# Editing a minibinder against SarZ

The target was the HTH-type transcriptional regulator SarZ.

Target sequence: MPKKYARFLPTAESFNLEDFPFYWISQVNAQYVQNIDNVLKKYGLDNSRRRILLALNVKPHASVSELSDMVISKMSTTTKIVYRLKDEGYIETYSCKEDGRITRVHLTEKGQEMIVKINDLTSVILEQSFDGLTPLQIEKTMEILRHMFKNLAR

Starting binder sequence: NRALRRLLEKAKTPRERDDAVLMFELAKAFADDDIDADERADIREILDEYFQKKLGMDADEFLRELRQ

Modelled complex:
Amino acid sequence: MPKKYARFLPTAESFNLEDFPFYWISQVNAQYVQNIDNVLKKYGLDNSRRRILLALNVKPHASVSELSDMVISKMSTTTKIVYRLKDEGYIETYSCKEDGRITRVHLTEKGQEMIVKINDLTSVILEQSFDGLTPLQIEKTMEILRHMFKNLAR
Amino acid sequence: NRALRRLLEKAKTPRERDDAVLMFELAKAFADDDIDADERADIREILDEYFQKKLGMDADEFLRELRQ
């Protein structure tokens, strides 16, 4: 009896790379990041900076360690980006009163204004990516991706 | 930590103190063997710029002290 998913596996006799689900997941993500980077470039920003700024919008006064967890990046990478954002005027840092080893981060007014711009620019790119799709199809895609993530994260 | 204290002694404002703490964290990351070569080079650039432009000193001396 053939396996239920055999057609989508690299072990299939007639396997085509375009039948591999993770090929398309990788391609969509890479293209989205490239489009974001191209648009943000003229503001001196990139996707990595965007992710930190948006994380601070969700959790004001997050520590560098909390930001690292939220954006799923190494502490070294996160600390570097925090420094660059501070130097560029989008954030400020301070030592936590209760534990001086903890560095906390907050948005400046310039940072808050840039988040509005980032959200506007991101929305244009997302709308372009949704062209020809219904809201129901987008919801189903999210359901499928969440399910696959849960299966892999076990 | 002694290396952090020396860095903080050069800071004249609260902002400079906060910068010094952040720079100390970057210096620790630079000294860590687990980061890749591209990340190490990026961090080195930041450290060189900070020590030379803000403190008028060579980052290598501080980095050697930190490893001890």

All structures and all changes in binding described here came from computation, and none was measured.

1. The combination R15S+D18A+V21Y was computed to be favorable and became the current lead. On binder helix 2, R15 had formed a salt bridge with target E92, whereas S15 hydrogen-bonded to target K86. A18 lay against target T93 and Y94 as the aspartate had, but without a charge to bury. V21 had only grazed the target, while the longer Y21 reached its G100 and R101 loop. Any of the three edits could have supplied the gain.

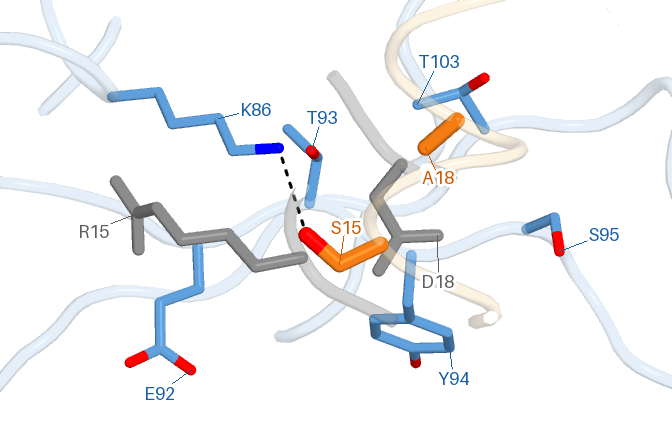
D18A+R15S near target K86, E92, T93 and Y94, with old side chains in gray, new ones in orange and target residues in blue. Throughout, dashed lines are the polar contacts of just the one model drawn; the text follows the consensus of the predictions, so the two can differ.

2. L26W was computed to be strongly unfavorable. The binder's leucine had rested against T79 and K80 on a target helix, and with tryptophan the binder could no longer be placed reliably. The space between the helices probably suited a medium aliphatic side chain and could not take a rigid indole.

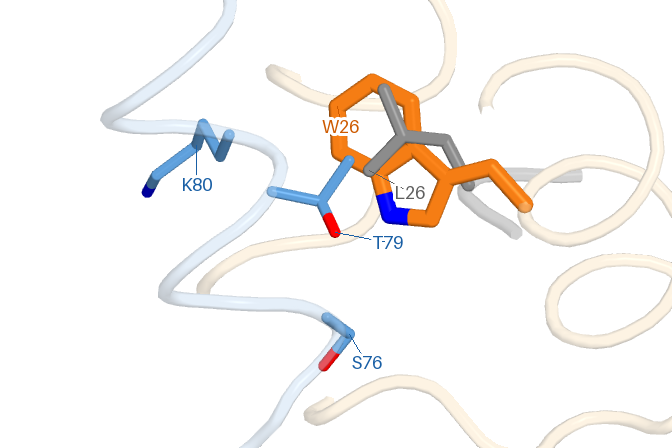
L26W beside target S76, T79 and K80.

3. For M23G, the computed effect was also highly unfavorable. Binder M23 had leaned on the ring of target Y83, and the variant gave no dependable model of the complex. Glycine removes that hydrophobic contact and tends to destabilize helices, and either effect could have been responsible.

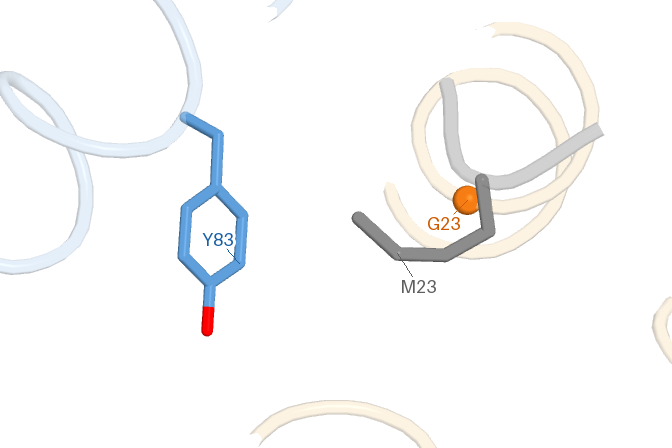
M23G next to target Y83.

4. R17Y+L22S+M23W was computed to be very unfavorable. In the current lead, R17 only brushed target S95, but L22 sat against target T79 and T103, and M23 against target Y83. No convincing binding mode remained. Making one hydrophobic contact small and polar while enlarging its neighbor may have spoiled the fit, although the edits were not tested separately.

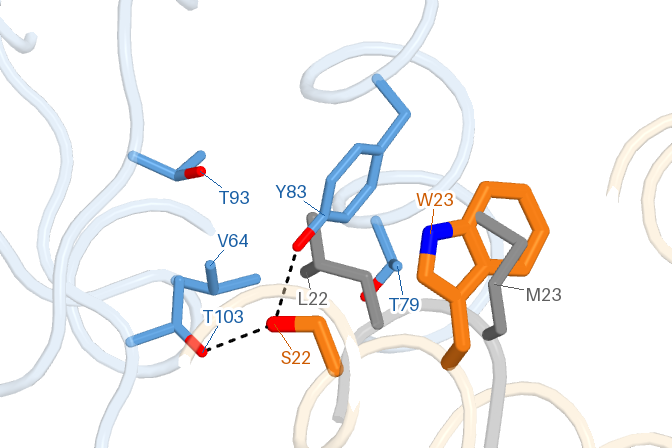
L22S+M23W among target V64, T79, Y83, T93 and T103.

5. Together, A29L+E39W+E49I were computed to be unfavorable by a wide margin. Binder A29 had been in marginal contact with target S76. On binder helix 3, E39 had hydrogen-bonded to target T77 and paired with target K80, while E49 paired with target R84. The variant had no well-defined position on the target. Replacing two acids with hydrophobic residues opposite a basic surface was a plausible cause, as was crowding by the new leucine.

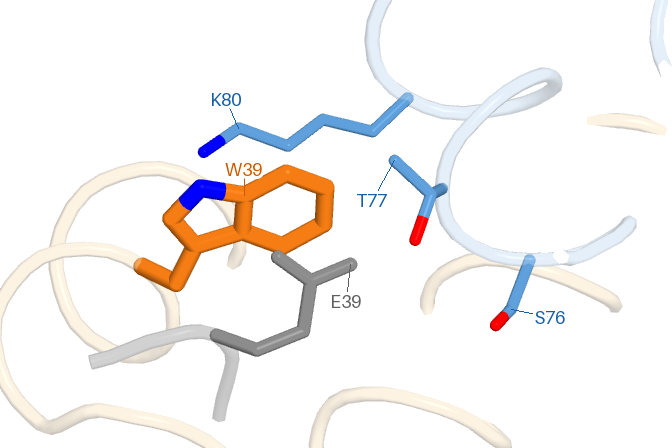
E39W with target S76, T77 and K80.

6. On its own, S15L was computed to be strongly unfavorable. The binder's serine had hydrogen-bonded to target K86, and with leucine the complex could not be modelled with confidence. Leucine has no hydroxyl and needs more room, which suggested that this site preferred a small polar residue.

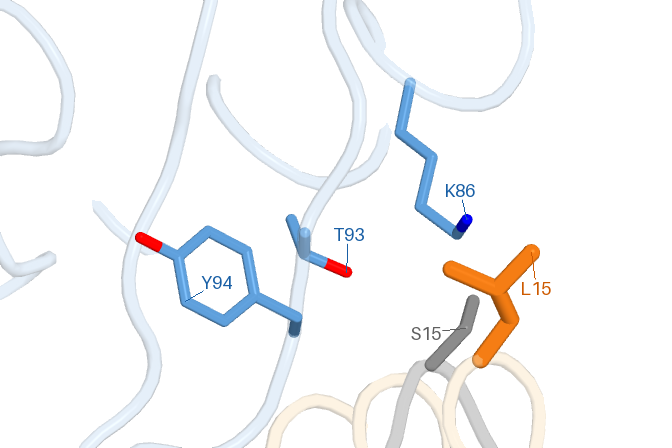
S15L near target K86, T93 and Y94.

7. E45Q was computed to be about neutral and was not kept. Binder E45 had formed a salt bridge with target R84, which the glutamine scarcely reached. That ion pair apparently contributed little, as often happens when water competes for charged groups.

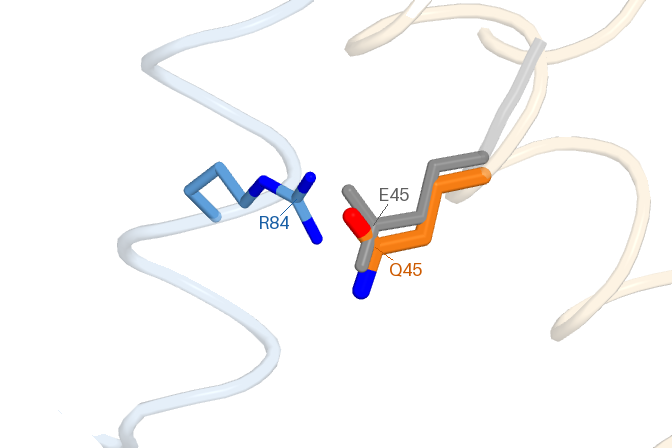
E45Q opposite target R84.

8. D36E was computed to be favorable and joined the current lead. In the loop between binder helices 2 and 3, D36 had made no lasting contact, whereas E36 lay against target K74. The extra methylene probably supplied the reach, and an acid suits a lysine neighbor, though no salt bridge was seen. Binder helix 2 also adjusted: A18 gained target T103, L22 gained target V64, and L26 exchanged target K80 for S76.

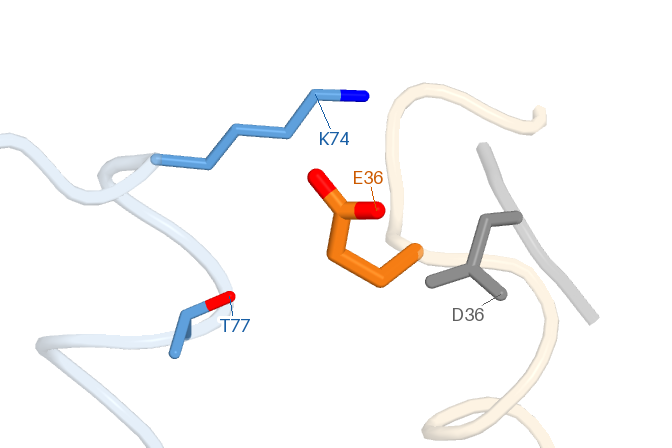
D36E near target K74 and T77, with the old binder laid onto the new pose.

9. The computed effect of D42N was unfavorable. Binder D42 had formed salt bridges with both K80 and R84 of the target, while asparagine kept only a glancing contact with K80. Hydrogen bonds from binder P14 to target S95 and from binder E39 to target T77 also disappeared. Since aspartate and asparagine are nearly the same size, the missing charge was the likely cause.

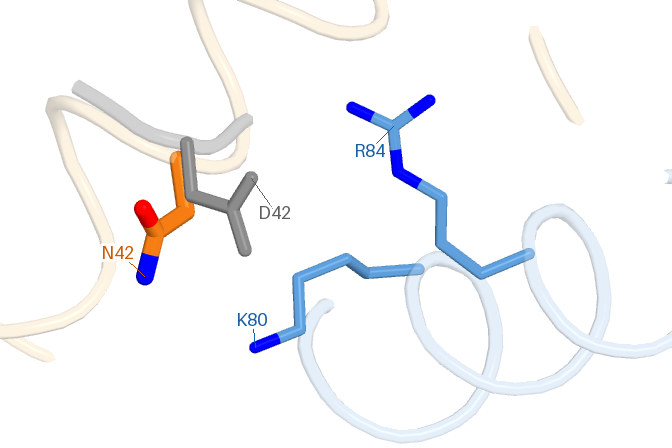
D42N facing target K80 and R84.

10. S15F was computed to be markedly unfavorable. In the current lead, S15 hydrogen-bonded to target K86 and to the backbone of target T93. Phenylalanine settled against target T93 and Y94 but made none of those bonds. As with leucine in round 6, added hydrophobic surface seemed a poor substitute for a compact hydrogen-bonding group.

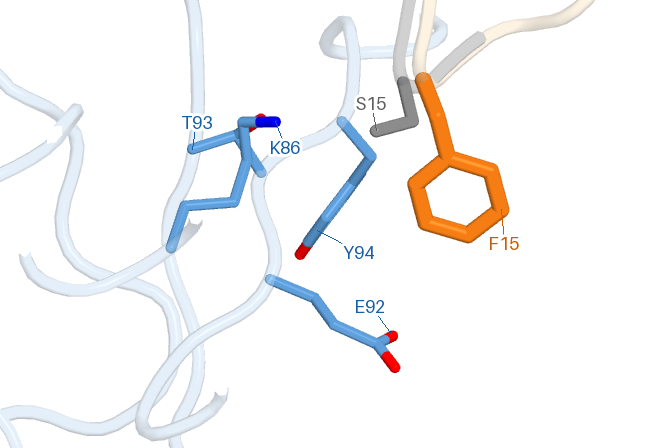
S15F beside target K86, E92, T93 and Y94.

11. With I35E, the change was computed to be highly unfavorable. Binder I35 had rested on target S76, and the glutamate hydrogen-bonded to that serine and formed a salt bridge with target K74. However, binder D34 and E36 both lost their contacts with K74. Another acid in this loop may simply have competed for the same lysine, at the cost of a nonpolar contact.

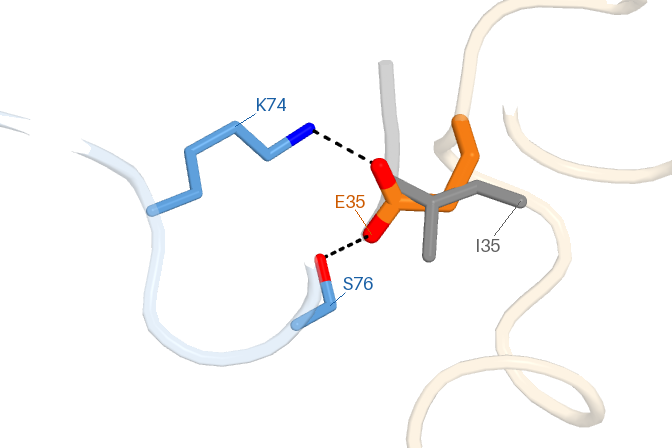
I35E with target K74 and S76.

12. D19Q+A29L+E36L was computed to be strongly unfavorable. Binder D19 had formed a salt bridge with target K86, A29 had skimmed target S76, and E36 had lain along target K74. No reliable complex emerged. As in round 5, A29L arrived together with the loss of two acids, so crowding and lost charge could not be told apart.

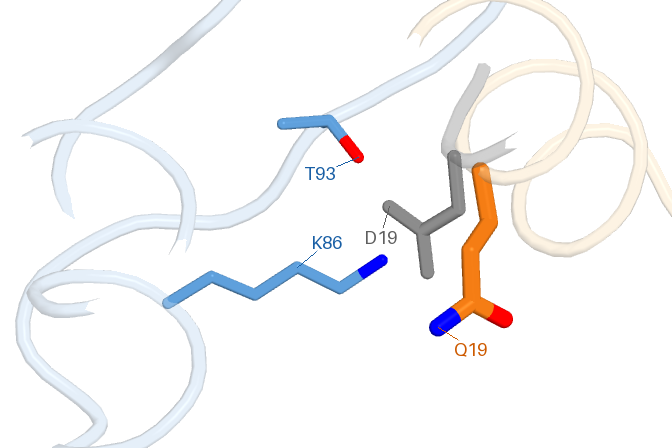
D19Q near target K86 and T93.

13. Computation found D42Y very unfavorable. The binder's aspartate had paired with target K80 and R84, and tyrosine left the binder's placement uncertain. The penalty was greater than for asparagine, suggesting that a bulky ring added a steric problem to the loss of charge.

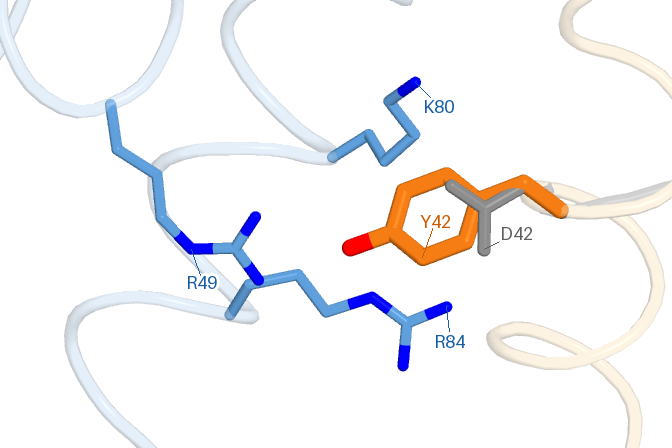
D42Y near target R49, K80 and R84, with the variant laid onto the earlier design's pose.

14. L22M was computed to be favorable and was carried into the current lead. Both side chains met target T79 and T103, but methionine contacted target T93 in place of V64. Its flexible, unbranched chain may have fitted better between the target's helix and strands. Elsewhere, binder E25 gained target M75 and T79, and binder L26 regained target K80, while binder D34 and I35 let go of target K74 and S76, respectively.

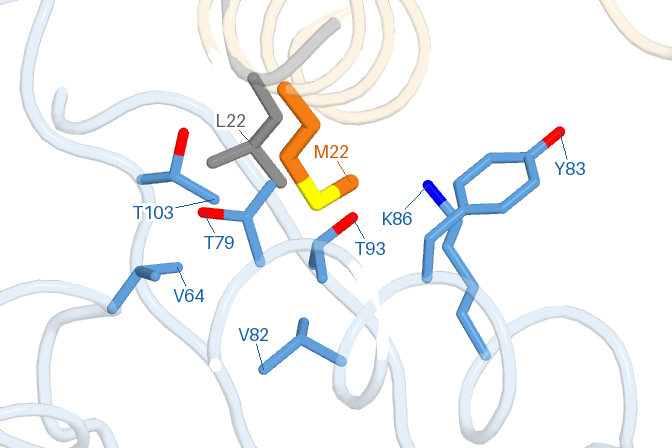
L22M among target V64, T79, V82, Y83, K86, T93 and T103.

15. R17G was computed to be sharply unfavorable. Binder residue 17 hardly contacted target S95 before or after, so its own contacts did not explain the result. Nearby, binder P14 lost target Y94 and its backbone-to-backbone bond with S95, and binder M22 lost target T93, although binder S15 and A18 gained hydrogen bonds. Glycine may have loosened the start of binder helix 2.

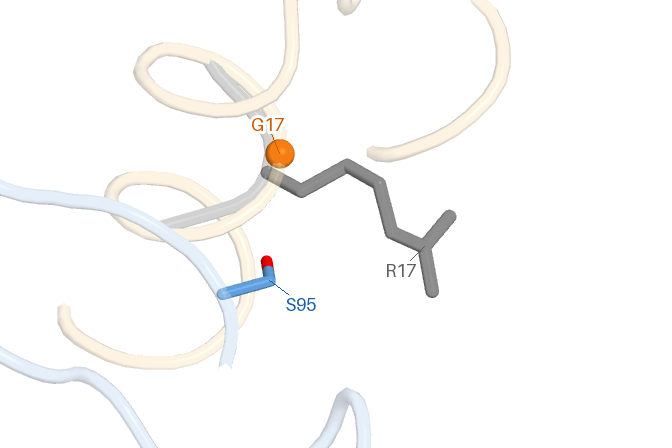
R17G next to target S95.

16. N1S+E39D+E65Q was computed to make little difference, and the current lead stood. Binder positions 1 and 65 had no persistent target contact in either form. Binder D39 preserved the glutamate's hydrogen bond to target T77 and its salt bridge with target K80, so either acid appeared able to serve there.

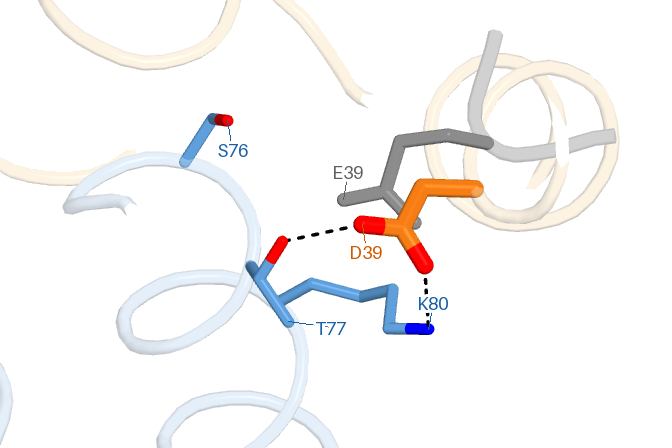
E39D beside target S76, T77 and K80.

17. For P14T+S15L+E45Y, the outcome was computed to be strongly unfavorable. Binder T14 retained the backbone hydrogen bonds to target S95 but lacked the proline's contact with target Y94. Binder L15 lost the serine's bonds to target K86, and Y45 lay against target R84 where there had been a salt bridge. Round 6 made S15L the leading suspect, without clearing the other two edits.

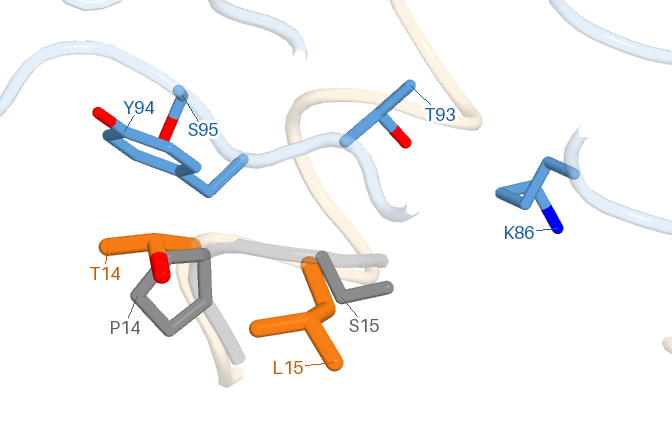
P14T+S15L near target K86, T93, Y94 and S95.

18. E49S was computed to be essentially neutral and was not adopted. In the current lead, E49 sat close to the like-charged target D87, whereas serine made no consistent contact. Binder D42 gained a backbone hydrogen bond with target R84. Neither that bond nor any relief of repulsion seemed to matter much.

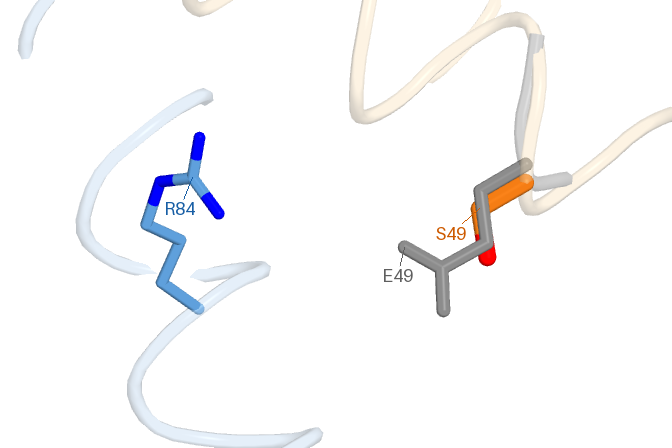
E49S with target R84.

19. S15Q+Y21Q+D42W was computed to be highly unfavorable. Binder Q15 lost the serine's hydrogen bonds to target K86, and Q21 kept target R101 but no longer covered G100. Binder W42 lay across target K80 and R84 with no salt bridge, and binder E39 lost its bond to target T77. The earlier single edits at positions 15 and 42 suggested that both contributed, leaving the effect of Y21Q unknown.

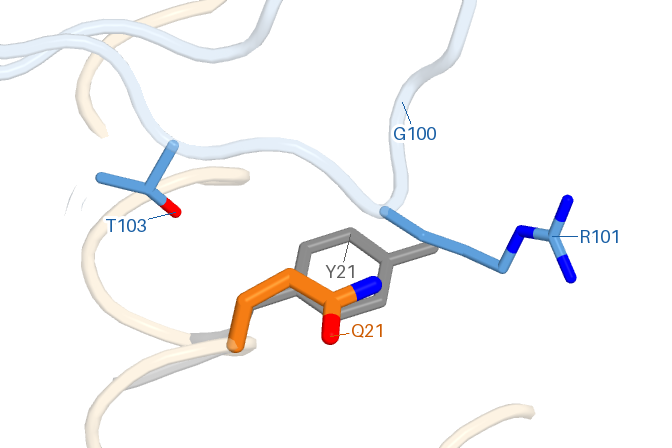
Y21Q beside target G100, R101 and T103.

The best design overall came from round 14 and carried R15S+D18A+V21Y+L22M+D36E. Its binding was computed to be far more favorable than that of the starting design, and its interface was predicted with confidence.

Final binder sequence: NRALRRLLEKAKTPSERADAYMMFELAKAFADDDIEADERADIREILDEYFQKKLGMDADEFLRELRQ

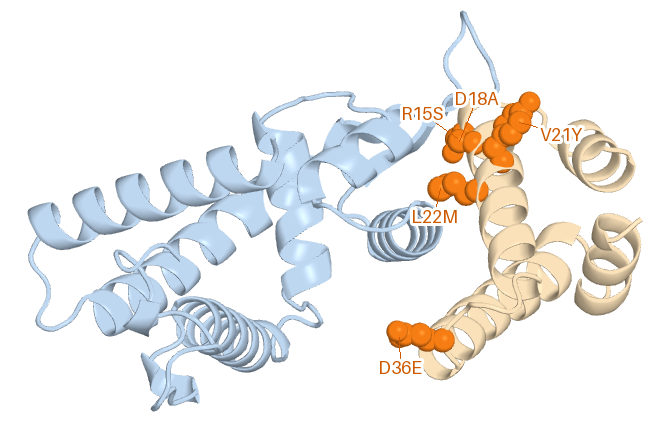
The final complex, with the target in pale blue, the binder in pale orange and side chains that differ from the start as orange spheres.

The predictions favored a binder whose helix 2 laid closely fitted nonpolar side chains against the target: M22 on target T79, T93 and T103, M23 on target Y83, and L26 on target T79 and K80. At the start of that helix, they favored a small hydrogen-bonding serine at position 15, facing target K86. The best design also paired D19 with that lysine, bonded the P14 backbone to target S95, and set A18 on the target's strands and Y21 on its G100 and R101 loop, although these positions were never edited alone.

On binder helix 3 and the preceding loop, the predictions favored acids opposite the target's lysines: aspartate at 42 for target K80, either acid at 39 for target T77 and K80, and glutamate over aspartate at 36, although its contact with target K74 did not persist in the final model. The charges at binder positions 45 and 49 were each dispensable.

The computed outcomes argued against tryptophan at binder position 26, larger hydrophobic residues at 15, neutral or bulky residues at 42, and another acid in place of I35. They also disfavored glycine at both positions tried in helix 2, even where the original side chain hardly met the target.